Antibody Fv variants against an archaeal DUF1699 family protein

Target, a DUF1699 family protein from Archaea: MKIIKFTNKEKVIKEIEKGVEDEVVYLSIRPSIDVIVALLENDPNIRIILCPPSLYNLTSTRVKNALKKVGISLEKGSHKVGRPVKYNKRDIEEILKLYNSGIPVSKIANELGIPRRTIYYYLNKVKNNEL

Starting Fv, with heavy and light chains each numbered sequentially: VH: QVQLTESGPGLVAPSQSLSITCTVSGFSLKKQDVHWVRQPPGKGLEWLVVIDSDDRKSYNSALKSRLSISKDNSKSQVFLKMNSLQTDDTAMYYCARLRHSHYWGQGTTLTVSS VL: DIELTQSPATLSVTPGDSVSLSCRASQSVKYRLHWYQQKSHESPRLLIKYILFLESGIPSRFSGSGSGTDFTLSINSVETEDFGMYFCQQDYAFPLTFGGGTKLEIK

Predicted starting complex, target first:
Amino acid sequence: MKIIKFTNKEKVIKEIEKGVEDEVVYLSIRPSIDVIVALLENDPNIRIILCPPSLYNLTSTRVKNALKKVGISLEKGSHKVGRPVKYNKRDIEEILKLYNSGIPVSKIANELGIPRRTIYYYLNKVKNNEL
Amino acid sequence: QVQLTESGPGLVAPSQSLSITCTVSGFSLKKQDVHWVRQPPGKGLEWLVVIDSDDRKSYNSALKSRLSISKDNSKSQVFLKMNSLQTDDTAMYYCARLRHSHYWGQGTTLTVSS
Amino acid sequence: DIELTQSPATLSVTPGDSVSLSCRASQSVKYRLHWYQQKSHESPRLLIKYILFLESGIPSRFSGSGSGTDFTLSINSVETEDFGMYFCQQDYAFPLTFGGGTKLEIK
């Protein structure tokens, strides 16, 4: 999940324009047409916009309908973060494939964009049959 | 204020090479991609190539062997080269920015004729 | 390559008529479908991006709809300035491709 806490629309758009890959994006502002278009242009995987319930309720029916028509869900939610990101089975399998072919963990981390500590965590879990 | 302007030779003999320049203003080539698109007379649009802000390039595979693209960020110019021209390469050639708001140049006509 | 098929090839109408132009993709382009207008001796002009979002300065009589592989450009009450060529364009995958166009002409 990408969390965008800016309350200024121009800063929100600039942050999106850096590129986003997340399927879920949290917004602290009401989704406007400009923000939606920026997400469509810069996040090829966009599927869900989360926003606080108050902003969800302030979002016009026109905007909610436009999101639905382009395949994006607007949902009420929180951006509270307290746990490490869990990687899916495909990510773990790719880590194992590269590791077992002799590629150094530091190189695996760079290639997959996964922190070295996370790679060692899953390698240890596999060694101990905890997955 | 965003403008793109193509300049090229106009008329070229078959088997020769094309060189066209796109001059841009109102945006930075360090931040935006520039595309080349052509349109034969009375026909549709055919995408040729893009050069991105990081100098990465993607080509129309049918034409890749004859195309090259480069840019000069300091001069705000993008250069298209096409080798081994044939008469069916006769077209209007456009450079365009195809992100955010879309902007097209006025185009430059290339005629390939004996 | 993703092929975009537009229909009809020509649409003859009287000003004030409402019309719909079709664009069909050979595979899903999700929401990455755009509409252009091109008048004689002019460069293409973006009308609608991402299926349904009107470009700045485009009259509200233009609208877009569809999803995945099936898209429609609608013009409510055609004006004389609307006659010309209309193209759909996808940027879901390289190479970028354009439809063959629909000519909107006065009857």

All structures and binding changes here come from computer prediction, and none is measured in the lab.

The model suggests that light p.Leu52Ile with light p.Phe53Asp leaves affinity far lower than in the starting design. The variant has no reliable pose. In the starting CDR-L2, light Leu52 lies against target Ala66, Lys69 and Val70, and light Phe53 covers target Ile33, Ile36, Val37, Leu40, Ala66 and Val70. A carboxylate is a likely mismatch for this nonpolar helical surface, though the two changes are not separated. Neither is kept.

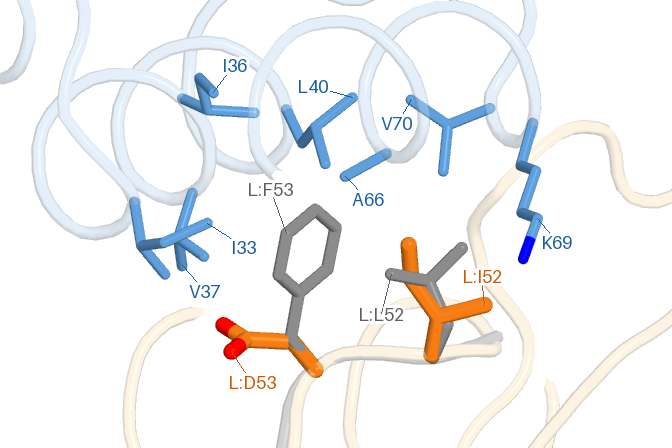
Light p.Leu52Ile and p.Phe53Asp overlaid on the earlier pose near target Val37, Leu40 and Val70, with old side chains gray, new ones orange and target residues blue. Throughout, dashed lines are the polar contacts of just the one model drawn; the text counts only contacts that most of the models share.

The next variant combines light p.Tyr31Glu, p.Tyr50Phe and p.Phe53Tyr. Predicted verdict: a greatly impaired binder, with no dependable placement. The original light Tyr31 hydrogen-bonds to the backbone of target Leu40 and Asp43 and packs against target Leu40, Ile46 and Val70, while light Tyr50 rests on target Val37, Leu40 and Glu41. Losing the ring at light 31 or bringing a hydroxyl onto the nonpolar patch at light 53 could each be costly. The starting design stays.

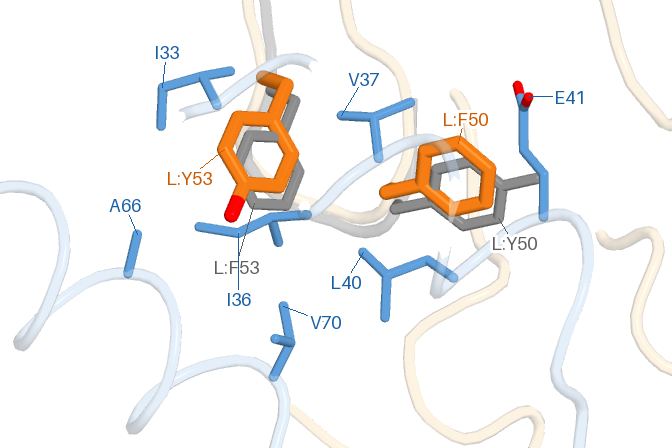
Light p.Tyr50Phe and p.Phe53Tyr overlaid on the earlier pose, with target Ile33, Val37, Leu40 and Glu41.

When light p.Lys30Arg is introduced, the modelled complex is tighter. The lysine only grazes target Pro44. In a shifted pose, the arginine hydrogen-bonds to the backbone of target Pro44 and Ile46 and packs against target Arg47. Its guanidinium offers several donors to the loop's carbonyls, which apparently outweighs the nearby positive charge. This becomes the best design so far.

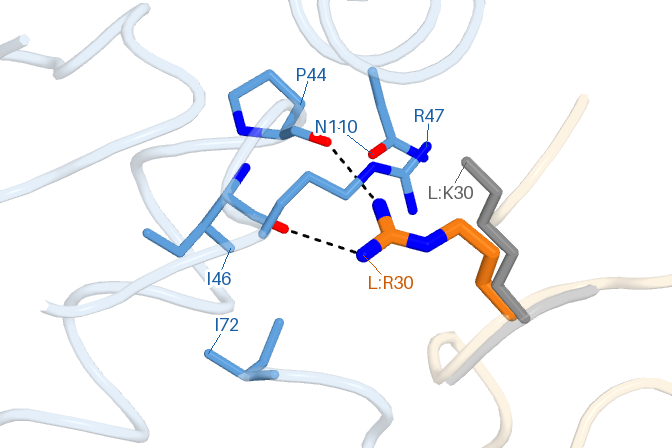
Light p.Lys30Arg beside target Pro44, Ile46 and Arg47, with the old binder overlaid on the new pose.

The light p.Tyr31Ala change decreases predicted affinity. The tyrosine hydrogen-bonds to the backbone of target Leu40 and packs against target Leu40 and Val70, whereas alanine keeps only the Val70 contact. The pose moves, and light Arg30 loses its bond to target Pro44. The tyrosine thus seems to steady its neighbor as well as grip the target, and it is retained.

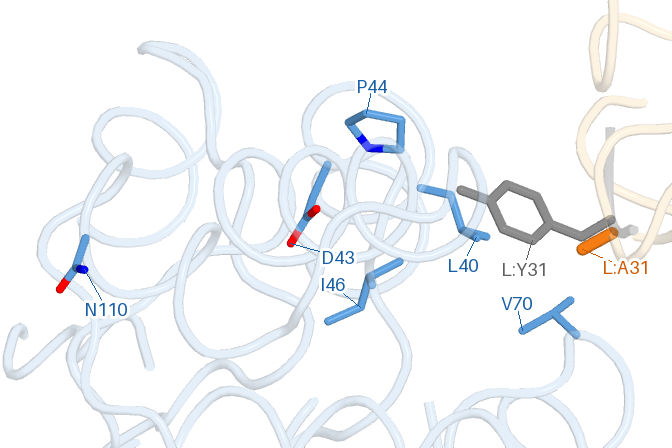
Light p.Tyr31Ala with target Leu40, Pro44 and Val70.

Together, heavy p.Arg56Asp, light p.Tyr31Phe and light p.Asp91Ser probably impair binding severely. The model cannot place this variant with confidence. Of the three original residues, only light Tyr31 has steady target contact. Phenylalanine keeps the ring but lacks the hydroxyl for bonding to the backbone of target Leu40. That is a plausible cause, but the two accompanying charge changes may also contribute. All three are dropped.

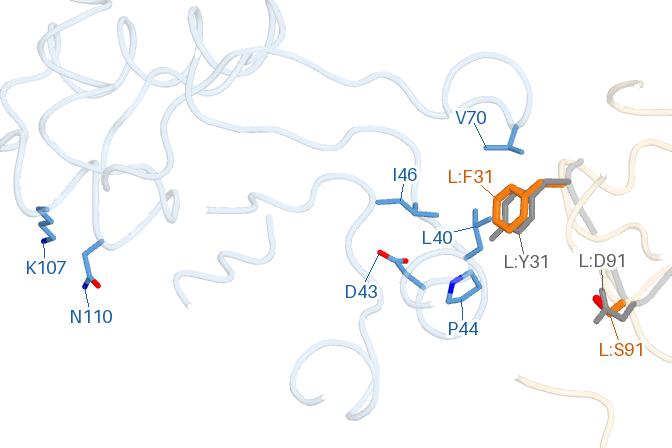
Light p.Tyr31Phe and p.Asp91Ser, with target Leu40, Asp43 and Val70.

In the variant with light p.Arg30Lys and p.Phe94Pro, the computed interaction is weakened. Lysine keeps the charge but loses the arginine's bonds to target Pro44 and Ile46 and its packing on target Arg47. Light position 94 has no steady contact with either residue in place. The result agrees with the earlier preference for arginine, although the proline may play a part. The best design so far is unchanged.

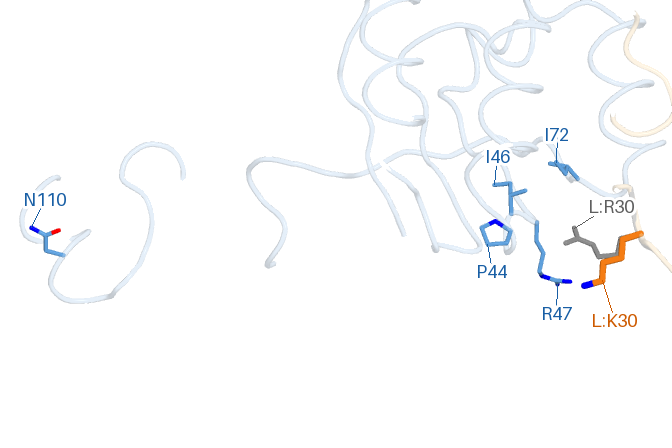
Light p.Arg30Lys with target Pro44, Ile46 and Arg47.

The model suggests that heavy p.Arg56Phe, p.Arg99His and p.His100Tyr leave affinity much lower than before. In CDR-H3, heavy Arg99 hydrogen-bonds to target Asn42, and the backbone of heavy His100 bonds to target Glu41. After a shift in pose, heavy His99 bonds to the backbone of target Glu41, both new rings pack against that residue, and heavy Tyr100 keeps the backbone bond while adding one to target Asn42. Heavy position 56 makes no lasting contact. These contacts do not explain the loss, and the variant is set aside.

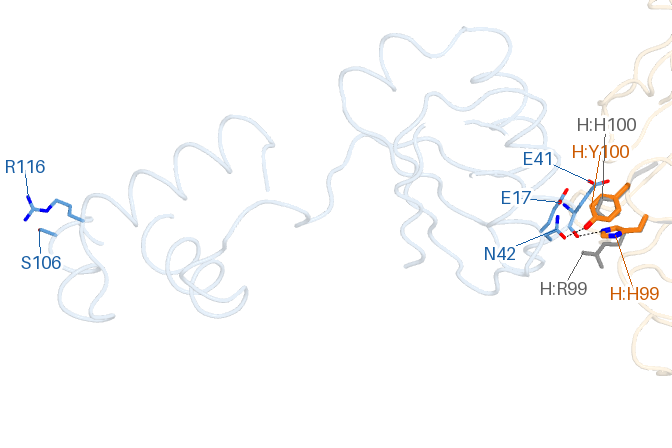
Heavy p.Arg99His and p.His100Tyr near target Glu17, Glu41 and Asn42.

Next come heavy p.Gln32His, p.Asp33Gly and p.His100Gln. Predicted verdict: an improved binder. Heavy positions 32 and 33 have no steady target contact before or after. Heavy Gln100 only brushes target Glu41 and Asn42, without the histidine's backbone bond to Glu41. The contacts offer no reason for the gain, and no single change can be credited. All three enter the best design so far.

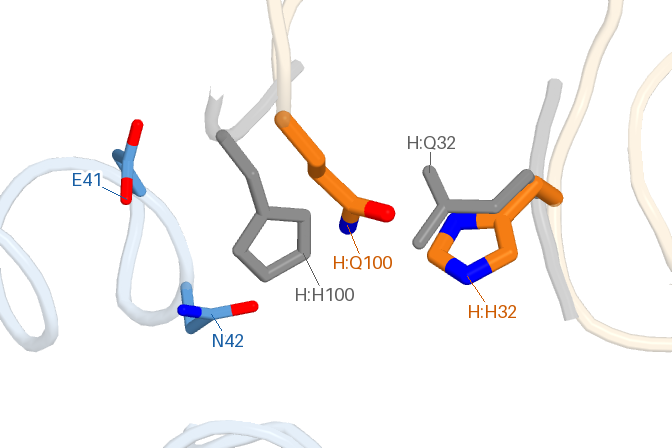
Heavy p.His100Gln and p.Gln32His with target Glu41 and Asn42, the old binder overlaid on the new pose.

When heavy p.Asp52Arg is introduced, the predicted complex is about as tight as before. Neither side chain at this CDR-H2 position makes steady contact with the target, which probably explains why a charge reversal matters so little. The change is not carried forward.

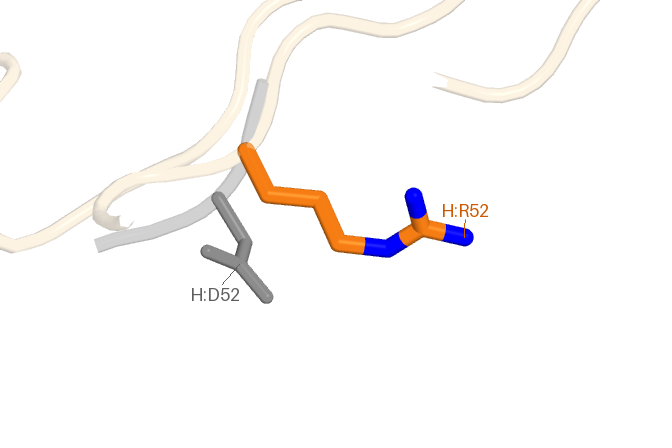
Heavy p.Asp52Arg, with no target residue close enough to be drawn.

The light p.Tyr31His change sharply decreases predicted affinity. Histidine still packs against target Leu40 and Val70, but loses the tyrosine's contact with target Ile46 and its bonds to the backbone of target Leu40 and Asp43. Light Arg30 again loses its bond to target Pro44 and no longer lies near target Arg47. A shorter polar ring seems unable to replace tyrosine's reach, though the contacts leave unclear why it costs more than alanine did. Tyrosine stays.

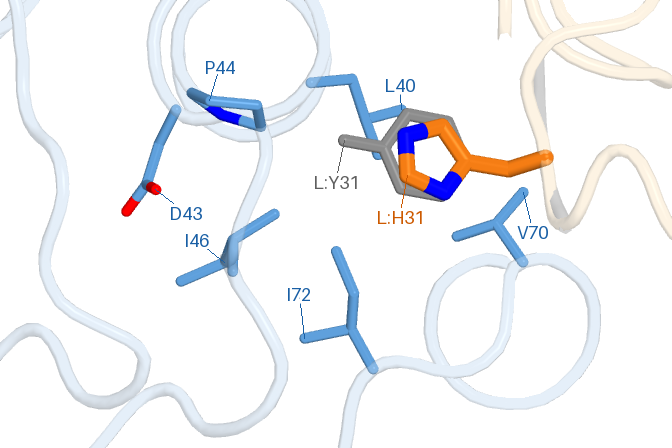
Light p.Tyr31His with target Leu40, Asp43, Ile46 and Val70.

Light p.Arg30Lys, p.Tyr50Gly and p.Leu52Val together probably impair binding greatly, and no convincing pose emerges. The changes remove the arginine that bonds to target Pro44 and Ile46, the ring against target Leu40 and Glu41, and part of the side chain against target Lys69 and Val70. The combined loss of hydrogen bonding and packing is a likely explanation. None is kept.

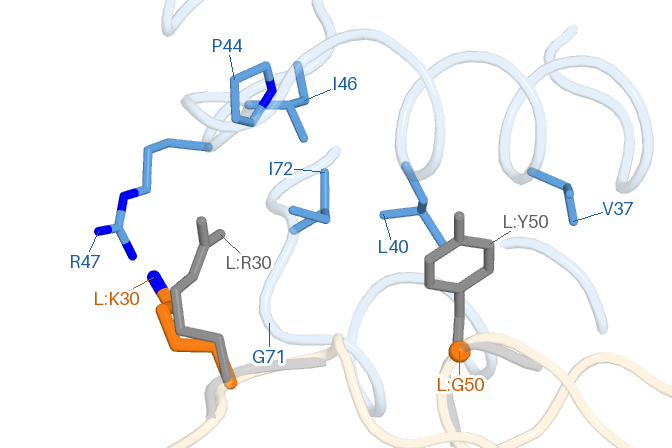
Light p.Arg30Lys and p.Tyr50Gly overlaid on the earlier pose, with target Leu40, Pro44 and Ile46.

In the variant with light p.Tyr31Thr, p.Leu52Asp and p.Phe53Ala, the computed interaction is much weaker and the pose is uncertain. All three original residues pack against target Val70, and both rings also meet target Leu40. Small side chains and a carboxylate would leave this nonpolar surface poorly covered, which may account for the result. The variant is discarded.

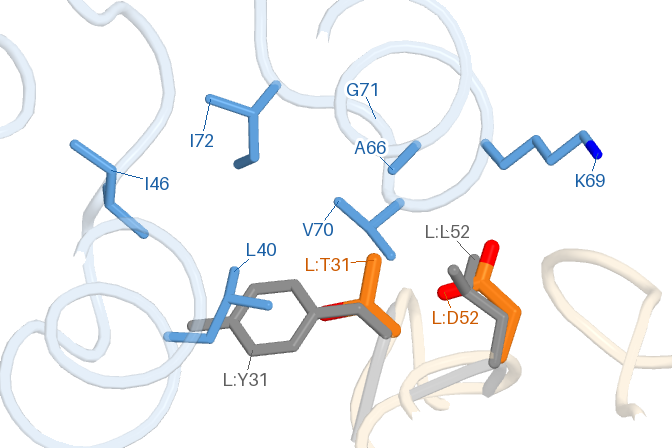
Light p.Tyr31Thr and p.Leu52Asp overlaid on the earlier pose, with target Leu40, Ile46, Lys69 and Val70.

The model suggests that heavy p.Arg99Lys with p.His102Asn leaves affinity higher than before. Heavy Arg99 by now only skims target Glu41, whereas the lysine packs against it. Heavy position 102 has no steady contact in either form. Heavy Gln100 gains packing on target Glu17 and a bond from its own backbone to target Glu41, while light Lys49 loses a salt bridge to that same Glu41. A better-seated CDR-H3 may more than repay the lost bridge. The pair is carried forward as the best design so far.

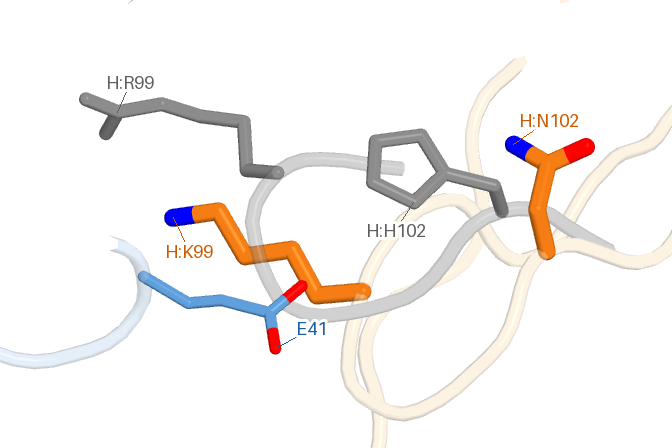
Heavy p.Arg99Lys and p.His102Asn with target Glu41, the old binder overlaid on the new pose.

The following variant carries heavy p.Lys99Asn, light p.Tyr50Lys and light p.Leu52Asn. Predicted verdict: a severely impaired binder that the model cannot reliably position. Heavy Lys99 no longer supplies a long, positive side chain at target Glu41. Charged and polar groups also replace light Tyr50, on target Val37, Leu40 and Glu41, and light Leu52, on target Ala66, Lys69 and Val70. Such groups are probably hard to bury there. The changes are dropped.

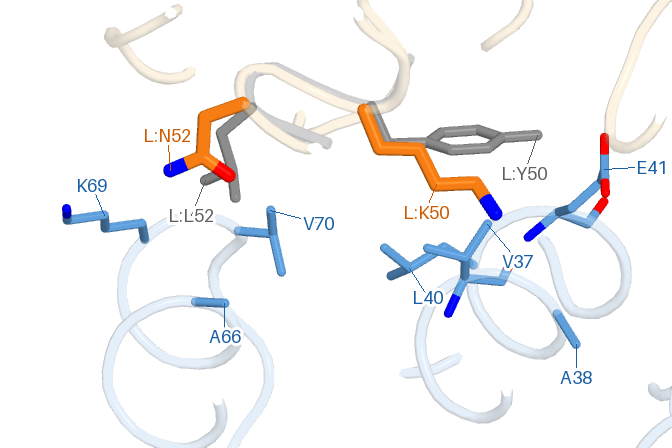
Light p.Tyr50Lys and p.Leu52Asn overlaid on the earlier pose, with target Val37, Leu40, Glu41 and Val70.

When light p.Arg30Pro and p.Phe53Tyr are introduced, the modelled complex is far weaker and has no trustworthy pose. Proline cannot donate the arginine's bonds to target Pro44 and Ile46, and it constrains the loop. Tyrosine adds a hydroxyl where phenylalanine meets target Ile33, Val37, Leu40 and Ala66. Both variants with light Tyr53 fare badly, but neither tests it alone. The best design so far stands.

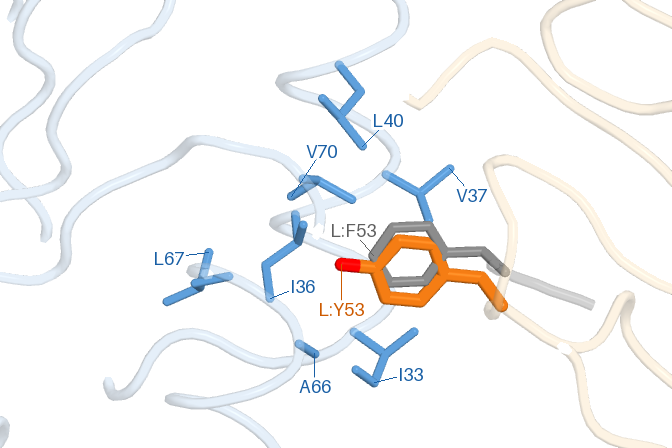
Light p.Phe53Tyr with target Ile33, Val37, Leu40 and Ala66.

The light p.Arg32Val change greatly decreases predicted affinity. The arginine hydrogen-bonds to the backbone of target Leu40, while the short, nonpolar valine makes no steady contact. Light Phe53 gains packing on target Ile36, and light Ile51 loses its contact with target Val70. The arginine's bond appears to be an important anchor for the light chain, and it is retained.

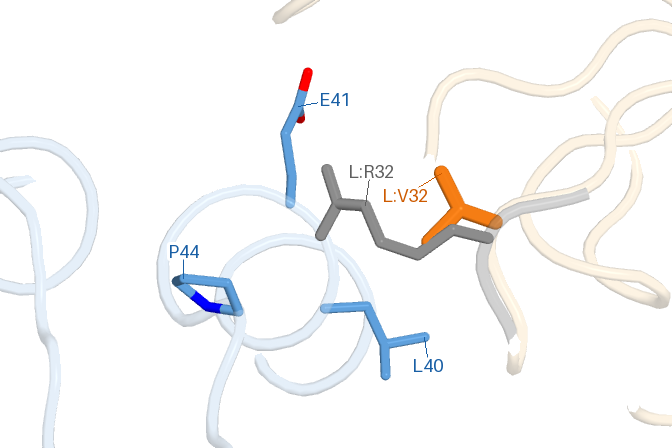
Light p.Arg32Val with target Leu40, Glu41 and Pro44.

Light p.Arg30Val, p.Ile51Met and p.Leu52Asp together probably impair binding heavily, leaving no credible pose. Valine has no side-chain donor for target Pro44 or Ile46, and methionine alters the shape that meets target Val70. Aspartate could in principle pair with target Lys69, but it would also face the nonpolar Ala66 and Val70 that leucine covers. The cost cannot be divided among the three, and none is kept.

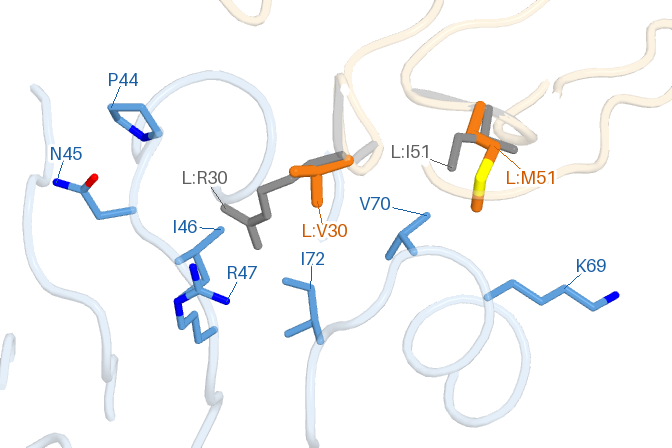
Light p.Arg30Val and p.Ile51Met overlaid on the earlier pose, with target Pro44, Ile46 and Val70.

The best design overall carries light p.Lys30Arg and heavy p.Gln32His, p.Asp33Gly, p.Arg99Lys, p.His100Gln and p.His102Asn. It is predicted to bind far better than the starting design, and its interface is modelled with confidence.

Final sequence: VH: QVQLTESGPGLVAPSQSLSITCTVSGFSLKKHGVHWVRQPPGKGLEWLVVIDSDDRKSYNSALKSRLSISKDNSKSQVFLKMNSLQTDDTAMYYCARLKQSNYWGQGTTLTVSS VL: DIELTQSPATLSVTPGDSVSLSCRASQSVRYRLHWYQQKSHESPRLLIKYILFLESGIPSRFSGSGSGTDFTLSINSVETEDFGMYFCQQDYAFPLTFGGGTKLEIK

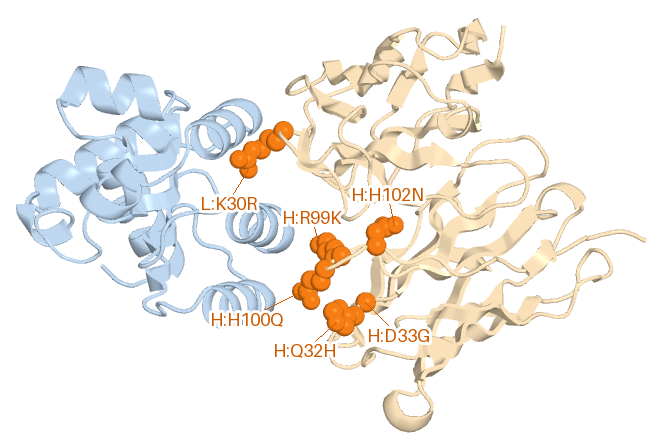
The whole final complex, with the target pale blue, the binder pale orange and side chains that differ from the start as orange spheres.

Against this target, the predictions favor a light chain that bonds to exposed backbone while covering the adjacent nonpolar helices. The clearest preferences, each backed by a single change, lie in CDR-L1: arginine at light 30 for target Pro44 and Ile46, tyrosine at light 31 for target Leu40 and Asp43, and arginine at light 32 for target Leu40. All three combine reach with hydrogen-bond donors.

In CDR-L2, the predictions favor keeping light Tyr50, Ile51, Leu52 and Phe53 over target Ile33, Val37, Leu40, Ala66 and Val70, although this rests on combined changes. At target Glu17 and Glu41, they favor heavy Lys99 and Gln100, each adopted alongside changes that make no steady contact.

The modelled outcomes argue against shortening the CDR-L1 donors and against putting small, polar or charged residues on the nonpolar patch. They also caution against judging by contacts alone, since the variant with histidine and tyrosine at heavy 99 and 100 adds contacts yet is predicted to bind much worse.